# Mutating a minibinder against a DUF3168 protein

The target is a DUF3168 domain-containing protein from Microbacteriaceae.

Target sequence: MSTIELLIPADVEVASLDHVSLHLPDHGFPNVTKAKGTLGTKLPKKNPKPPEFGRLFSTGGPPRDLVTDSPTLVVEGYAEQEQRARDLCALMVAIIEAAGRSGMLGTEIVYRARATSLPGNLPHPQVPSHFRFTAMISVDLRRKTA

Starting binder sequence: QFDEDYVRRNLPPGMSLEQLADQYRQFAAALAQRRASGADDDDGESAEEYRLFQEVINQALAAILRLQ

A model of the two together, with the target as the first chain:
Amino acid sequence: MSTIELLIPADVEVASLDHVSLHLPDHGFPNVTKAKGTLGTKLPKKNPKPPEFGRLFSTGGPPRDLVTDSPTLVVEGYAEQEQRARDLCALMVAIIEAAGRSGMLGTEIVYRARATSLPGNLPHPQVPSHFRFTAMISVDLRRKTA
Amino acid sequence: QFDEDYVRRNLPPGMSLEQLADQYRQFAAALAQRRASGADDDDGESAEEYRLFQEVINQALAAILRLQ
Repeated sequence: MSTIELLIPADVEVASLDHVSLHLPDHGFPNVTKAKGTLGTKLPKKNPKPPEFGRLFSTGGPPRDLVTDSPTLVVEGYAEQEQRARDLCALMVAIIEAAGRSGMLGTEIVYRARATSLPGNLPHPQVPSHFRFTAMISVDLRRKTA
Repeated sequence: QFDEDYVRRNLPPGMSLEQLADQYRQFAAALAQRRASGADDDDGESAEEYRLFQEVINQALAAILRLQ
């Protein structure tokens, strides 16, 4: 008789936010971080909104195998200038795709990360001062032991 | 405002209107799945923001259909 090991999905939102927050400052967005409240799963609550900020959230996804899940992320870049919002969204995608090549997303093991949708201009009606670009990424993420 | 002129200005080079509509349908499906799963059980603010995102996507799709 063997003991059943508990394998639970890793938190792809936490892993992605940690990883993107670490790397965005090196690429021209020093003010888009978790610590500054400008990168999270919700819009910043302060008004006026920060000039540049990001949001990402998972929409779920299937398991891939016994130890791996394939969640999908929606990624959003917001800025008061269109090109900055486009660049921010594109960099968030590139940082996460690079994590798929390196094998680590934050502290979690990732086997693959691939954009399934290119950044697209989709303004948020409740944030008229900002442009918003959005993209989707499929991530193959290793489960954790409980 | 998501009118036909907006769609034309924001269509990436090399992408057809049908490809753009397909991406928007994928976004709408993903948001519907997140809402149905209950993953956004916050105090209602997140749910409203996701509904607004779906609404923007639907306006963009309607504009694309009018161009075709």

Every structure and binding outcome here is a computer prediction, not a measurement.

## Ala30→Phe

Would you expect Ala30→Phe to help this binder engage the target?

Prediction: No, it should hinder engagement.

In the starting design, our first baseline, Ala30 in the binder's second helix rests against Thr59 on a target strand. With phenylalanine, the binder cannot be placed reliably on the target. A likely explanation is that the helix lies too close to the strand to accommodate a ring comfortably.

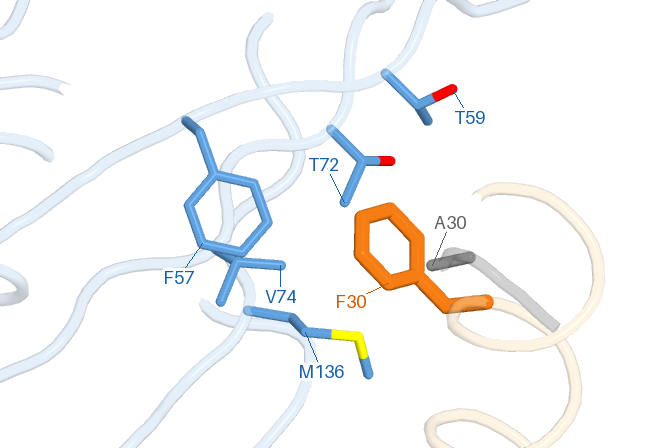
Ala30→Phe, with the old side chain in gray, the new one in orange, and target Phe57, Thr59, Val74 and Met136 in blue. Only one of the repeated predictions is pictured each time, with dashes for its possible hydrogen bonds; the discussion ignores those that don't recur across predictions.

## Leu31→Met

Is complex formation favoured or disfavoured by Leu31→Met?

Prediction: Neither; formation appears unaffected.

Both side chains reach from helix 2 to target Phe57, so one hydrophobic residue seems able to replace the other. The binder shifts, gaining hydrogen bonds to the target backbone while losing those to the side chain of target Asn121. The baseline keeps leucine.

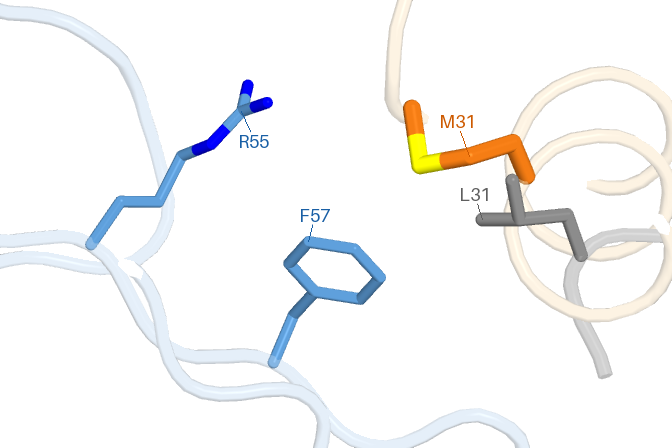
Leu31→Met beside target Arg55 and Phe57.

## Gln33→Arg

What is your verdict on Gln33→Arg?

Prediction: Beneficial.

Gln33, in helix 2, only grazes target Thr59 and Gly61. The longer arginine donates hydrogen bonds to both the backbone and the side chain of Thr59. These plausibly outweigh what is lost: binder Arg34's packing against that threonine and binder Asp42's salt bridge to target Lys42. This mutant becomes the baseline.

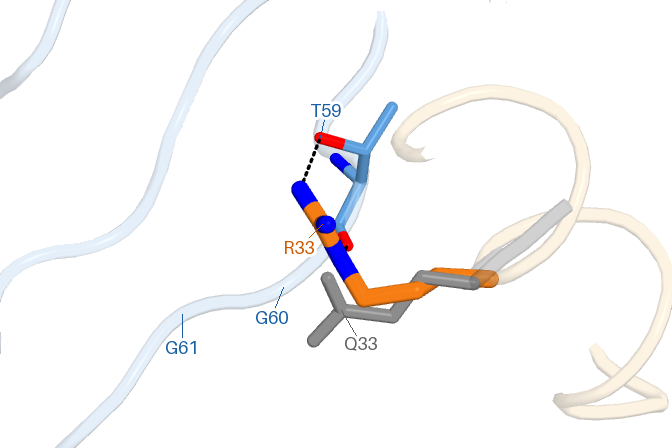
Gln33→Arg with target Thr59, Gly60 and Gly61.

## Ala30→Tyr

What consequence does Ala30→Tyr have for binding?

Prediction: Binding is expected to become much weaker.

Alanine's methyl group sits against target Thr59, whereas the tyrosine mutant has no dependable bound arrangement. As with phenylalanine, the ring is probably too bulky for the space between helix and strand. Ala30 stays.

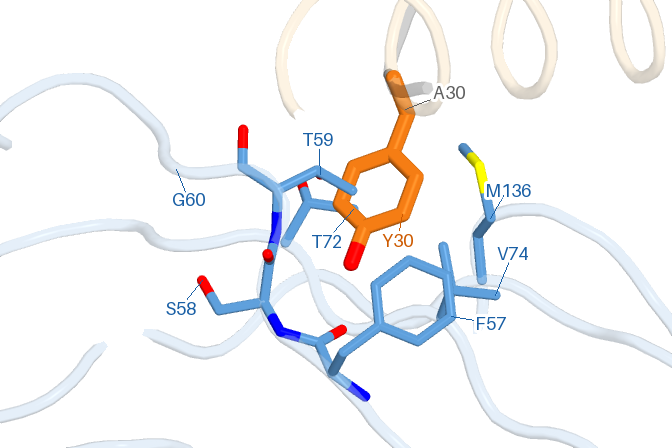
Ala30→Tyr laid onto the baseline's pose, with target Phe57, Thr59, Val74 and Met136.

## Arg33→Ala

How would you describe the impact of Arg33→Ala on binding?

Prediction: Negative, most likely.

Alanine's side chain cannot supply arginine's hydrogen bonds to target Thr59. That loss of reach and polarity is a reasonable explanation, although the mutant's placement is too uncertain to show its new contacts. Arg33 stays.

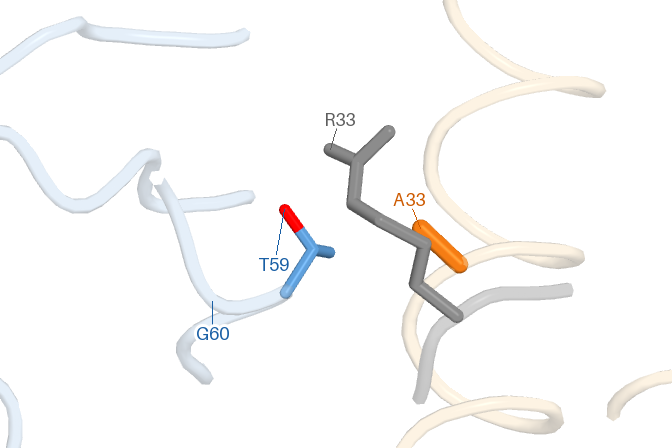
Arg33→Ala beside target Thr59 and Gly60.

## Glu45→Asp

Would you expect Glu45→Asp to help the binder engage the target?

Prediction: No, engagement seems unaffected.

In the baseline, Glu45 in helix 3 has no stable partner on the target. Aspartate keeps the negative charge and forms a salt bridge with target Lys45. Such a pairing may add little when it must compete with water, and the mutation is not kept.

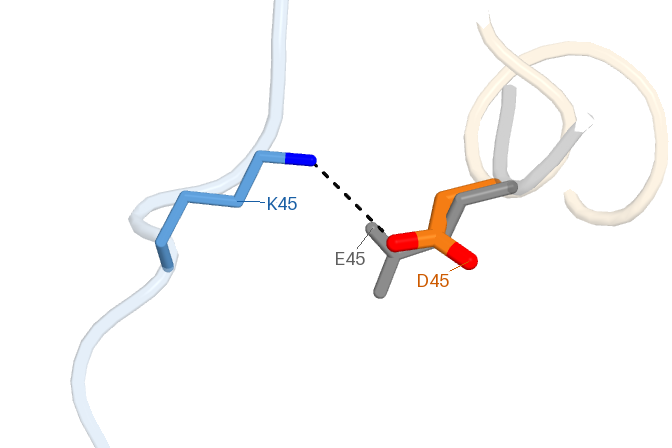
Glu45→Asp with target Lys45.

## Phe27→Val

Does Phe27→Val favour or disfavour complex formation?

Prediction: Formation should be strongly disfavoured.

From helix 2, Phe27 covers a largely hydrophobic patch made of target Val74, Thr134, Ala135 and Met136. With valine, no convincing complex emerges. Hydrophobicity alone is apparently insufficient, since a short, branched side chain cannot span the surface that a ring does. Phe27 stays.

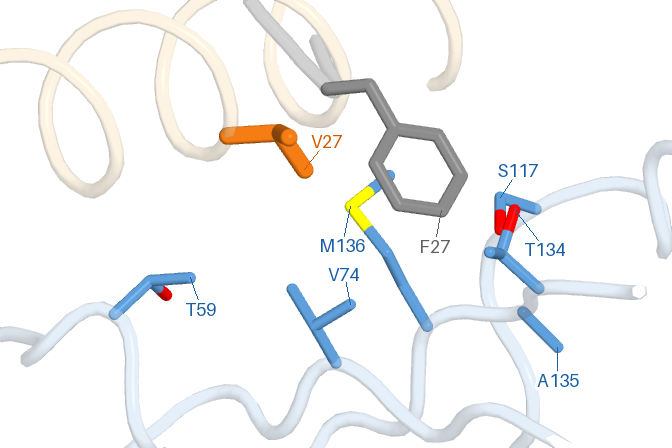
Phe27→Val with target Val74, Thr134, Ala135 and Met136.

## Glu45→Gln

What is your verdict on Glu45→Gln?

Prediction: Detrimental.

Neither side chain holds a lasting contact with the target. Elsewhere, binder Asp43 loses its salt bridge to target Lys42, and binder Tyr50 and Phe53 leave target Phe57 and Thr134, respectively. Since aspartate is tolerated and neutral glutamine is not, negative charge may help indirectly near the target's lysines. Glu45 stays.

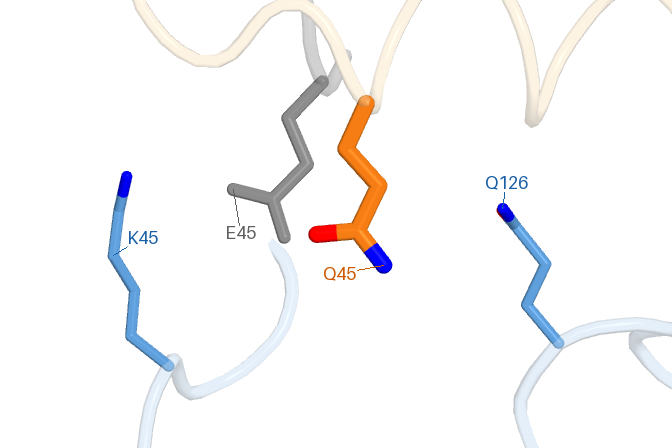
Glu45→Gln with target Lys45 and Gln126.

## Tyr6→Trp

What does Tyr6→Trp do to binding?

Prediction: Modelled binding becomes much stronger.

Tyr6, in helix 1, hydrogen-bonds to the backbone and side chain of target Asn121 and lies against both it and target Pro123. Tryptophan only brushes Asn121, while binder Pro12 gains a contact with target Leu118. The larger ring may change how this end of the binder settles, but the contacts do not explain so large a gain. The new baseline carries Tyr6→Trp + Gln33→Arg.

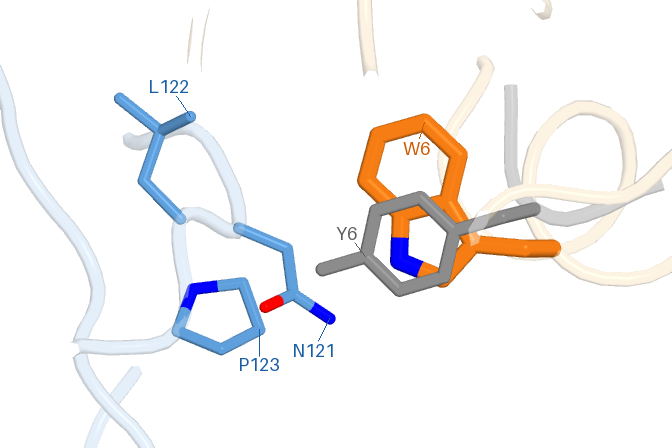
Tyr6→Trp beside target Asn121, Leu122 and Pro123.

## Ala30→Phe alongside Trp6 and Arg33

How would you describe the impact of Ala30→Phe on binding in this baseline?

Prediction: Strongly negative, most likely.

Where alanine touches target Thr59, the ring now also meets target Phe57, Ser58, Thr72, Val74 and Met136. Binder Asp43 loses its salt bridge to target Lys42. More contacts need not mean a better fit: given the earlier aromatic mutants here, they probably reflect crowding. Ala30 stays.

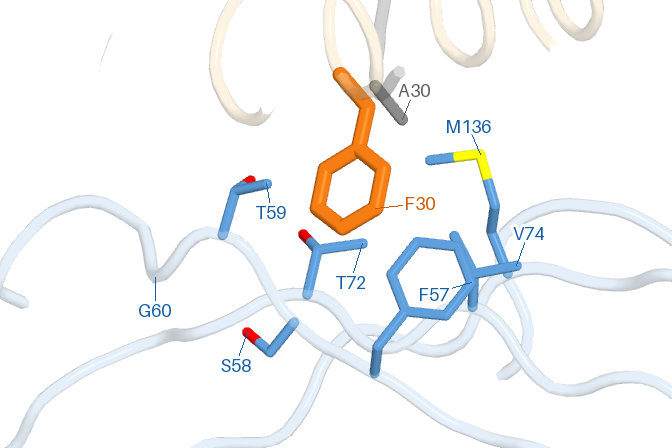
Ala30→Phe among target Phe57, Ser58, Thr59, Thr72, Val74 and Met136.

## Phe53→Asp

Would you expect Phe53→Asp to help the binder engage the target?

Prediction: No, it should hinder engagement.

Phe53, in helix 3, leans on target Arg132 and Thr134. Aspartate forms salt bridges with target Arg55 and Arg132 and touches target His124, but it also lies near the negative target Glu76. Meanwhile, binder Glu49 loses its own bridge to Arg55. Repulsion and competition for that arginine may outweigh the new pairings, and the mutation is dropped.

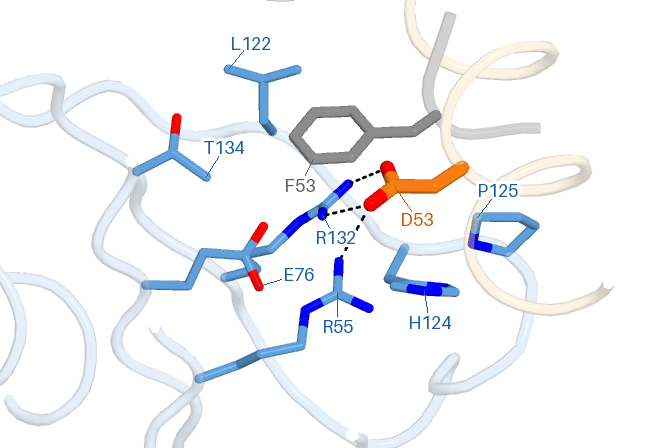
Phe53→Asp with target Arg55, Glu76, His124 and Arg132.

## Glu49→Asp

Is complex formation favoured or disfavoured by Glu49→Asp?

Prediction: Disfavoured.

Glu49 extends from helix 3 to touch target Leu43 and form a salt bridge with target Arg55. Aspartate, a carbon shorter, hydrogen-bonds to target Gln126 instead. The binder shifts, and its Arg34 loses a salt bridge to target Glu13 and approaches the like-charged Arg55. Reach seems to matter as well as charge, and Glu49 stays.

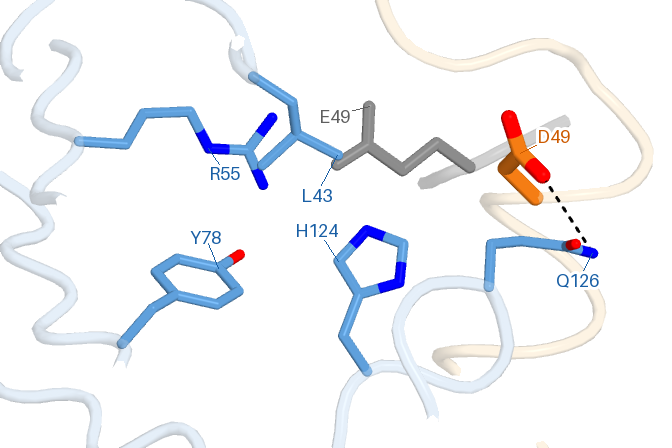
Glu49→Asp with target Leu43, Arg55 and Gln126.

## Phe53→Asn

What is your verdict on Phe53→Asn?

Prediction: Highly beneficial.

The ring's packing against target Arg132 and Thr134 gives way to a hydrogen bond with Arg132 and contact with target Pro125, which binder Leu52 now also reaches. Asparagine is about the size of aspartate but uncharged, so it can plausibly engage the arginine without repelling target Glu76. The baseline is now Tyr6→Trp + Gln33→Arg + Phe53→Asn.

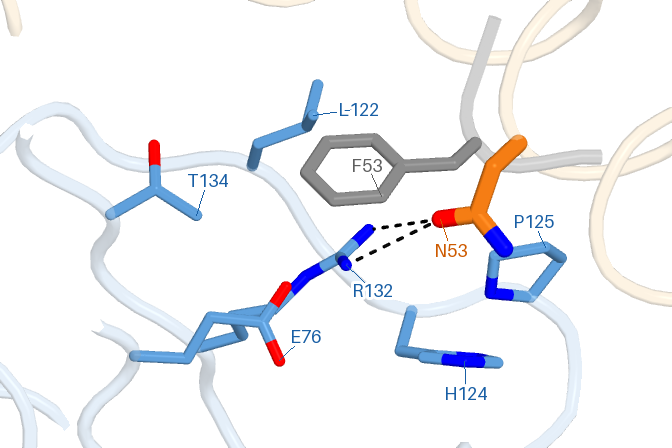
Phe53→Asn with target Glu76, Pro125, Arg132 and Thr134.

## Arg33→Lys

What consequence does Arg33→Lys have for binding?

Prediction: Little or none is expected.

Arginine hydrogen-bonds to target Thr59, while lysine scarcely reaches it, so that bond appears dispensable in this baseline. Taken with the glutamine and alanine results, this suggests that a long, positive side chain matters more than one exact contact. Arg33 stays.

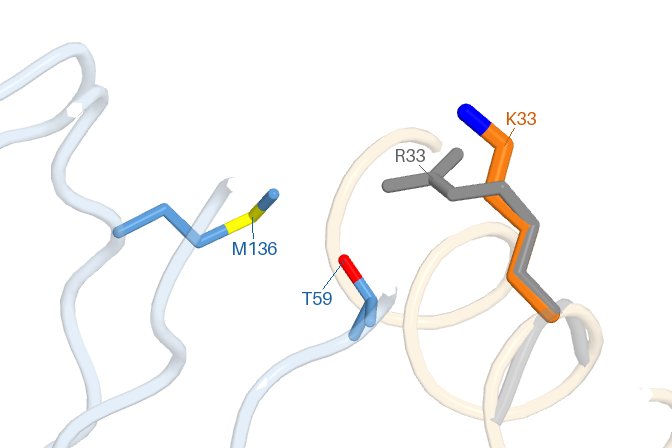
Arg33→Lys with target Thr59 and Met136.

## Arg9→Lys

How would you describe the impact of Arg9→Lys on binding?

Prediction: Negligible, most likely.

Arg9, in helix 1, makes only glancing contact with target Glu82. Lysine keeps the charge but has no steady partner. There seems to be little to lose here, and the baseline is unchanged.

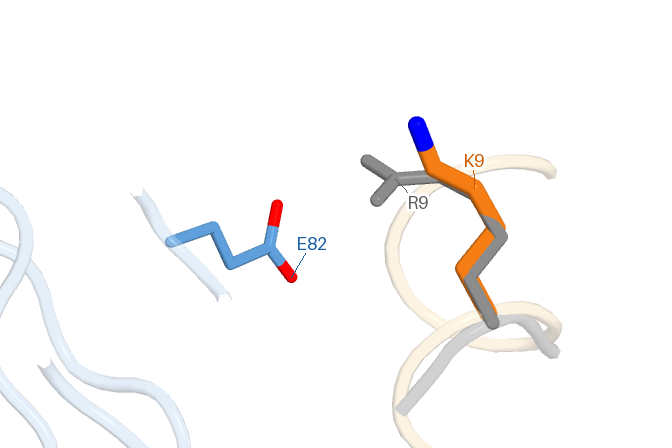
Arg9→Lys with target Glu82.

## Arg9→Met

Would you expect Arg9→Met to help the binder engage the target?

Prediction: No, engagement seems unaffected.

Methionine gives up both the positive charge and the faint contact with target Glu82, and finds no replacement. Attraction to that glutamate therefore probably contributes little. Arg9 stays.

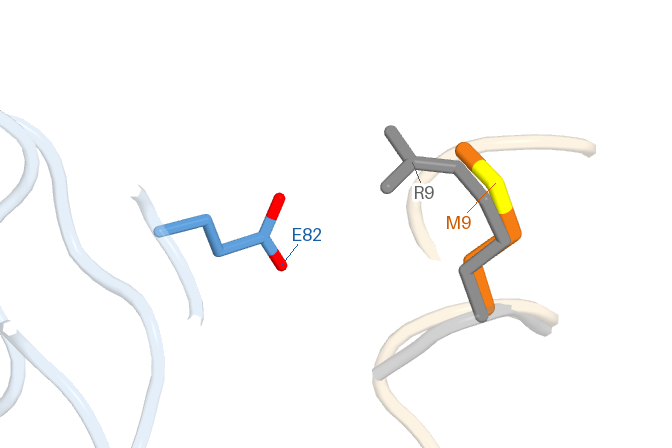
Arg9→Met with target Glu82.

## Trp6→Thr

Does Trp6→Thr favour or disfavour complex formation?

Prediction: Formation should be disfavoured.

In the current baseline, Trp6 rests against target Asn121. Threonine makes no lasting contact, and a new one between binder Phe2 and target Leu122 apparently fails to compensate. With tyrosine and threonine both trailing tryptophan, a broad ring seems best suited here. Trp6 stays.

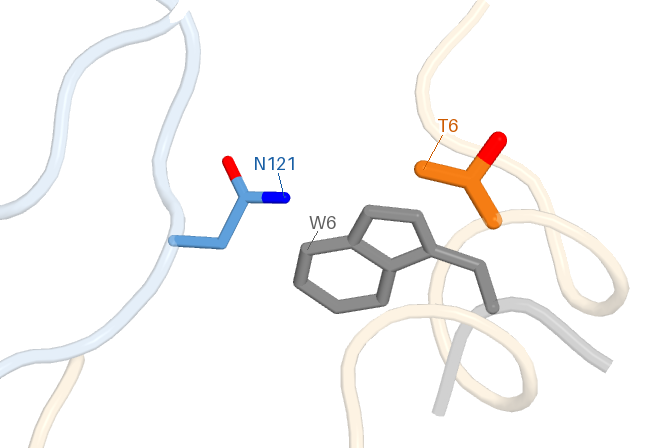
Trp6→Thr beside target Asn121.

## Leu52→Glu

What is your verdict on Leu52→Glu?

Prediction: Detrimental.

Leu52, in helix 3, lies against Pro125 and Gln126 in a target loop. Glutamate still touches the proline and hydrogen-bonds to the glutamine. However, binder Arg34 loses its links to target Glu13 and Ser58, and binder Pro12 leaves target Leu118. These losses may cost more than the local hydrogen bond earns. Leu52 stays.

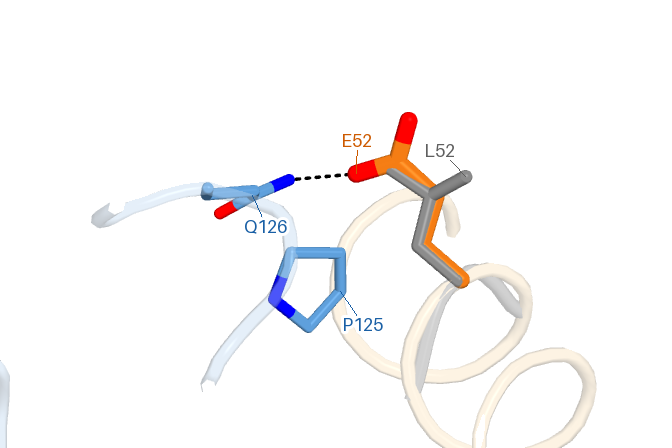
Leu52→Glu beside target Pro125 and Gln126.

## Asn10→Ser

What does Asn10→Ser do to binding?

Prediction: Binding should remain about the same.

Asn10, in helix 1, both hydrogen-bonds to and nestles against target Asn121. Serine keeps only the hydrogen bond, which may be enough. Elsewhere, binder Trp6 and Val56 gain contacts with target Pro123 and Pro125, respectively, while binder Arg33 loses its bond to target Thr59. Asn10 stays.

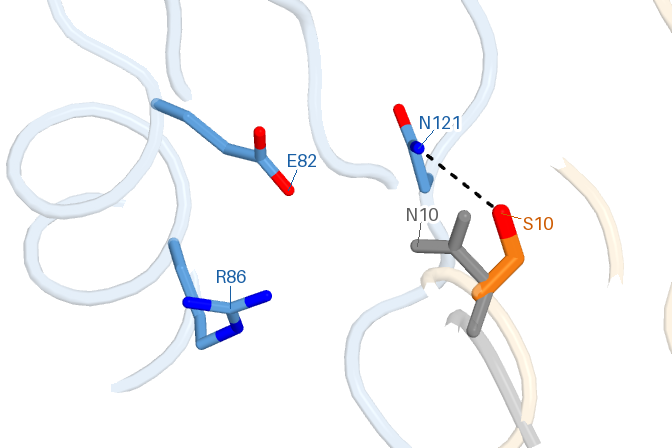
Asn10→Ser with target Glu82, Arg86 and Asn121.

## Tyr6→Trp + Gln33→Arg + Phe53→Asn

The best design in the series carries these three mutations. It is predicted to bind far better than the starting design, and its interface is modelled with confidence.

Final binder sequence: QFDEDWVRRNLPPGMSLEQLADQYRQFAAALARRRASGADDDDGESAEEYRLNQEVINQALAAILRLQ

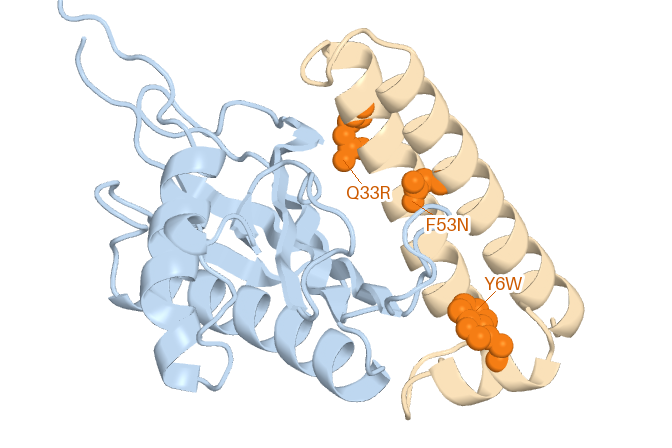
The whole final complex, with the target in pale blue, the binder in pale orange, and the side chains that differ from the start as orange spheres.

## What this target wants from a binder

Along the target's strands, the predictions favour a closely fitting helix. It needs a large hydrophobic side chain at binder position 27, where phenylalanine covers target Val74, Leu122 and Thr134, and a small one at 30. Leucine or methionine suits position 31, against target Phe57, and a long, positive residue suits 33, near target Thr59. Binder Arg34 adds a salt bridge to target Glu13.

In helix 3, they favour glutamate's reach at 49 for target Arg55, leucine at 52 against target Pro125 and Gln126, a neutral amide at 53 for target Arg132, and a negative charge at 45. In helix 1, they favour tryptophan at 6 and accept asparagine or serine at 10, both positions facing target Asn121. Position 9 tolerates both replacements tried.

The predictions argue against aromatic rings at binder position 30, small side chains at 6, 27 or 33, a shorter acid at 49, a neutral amide at 45, and negative charge at 52 or 53.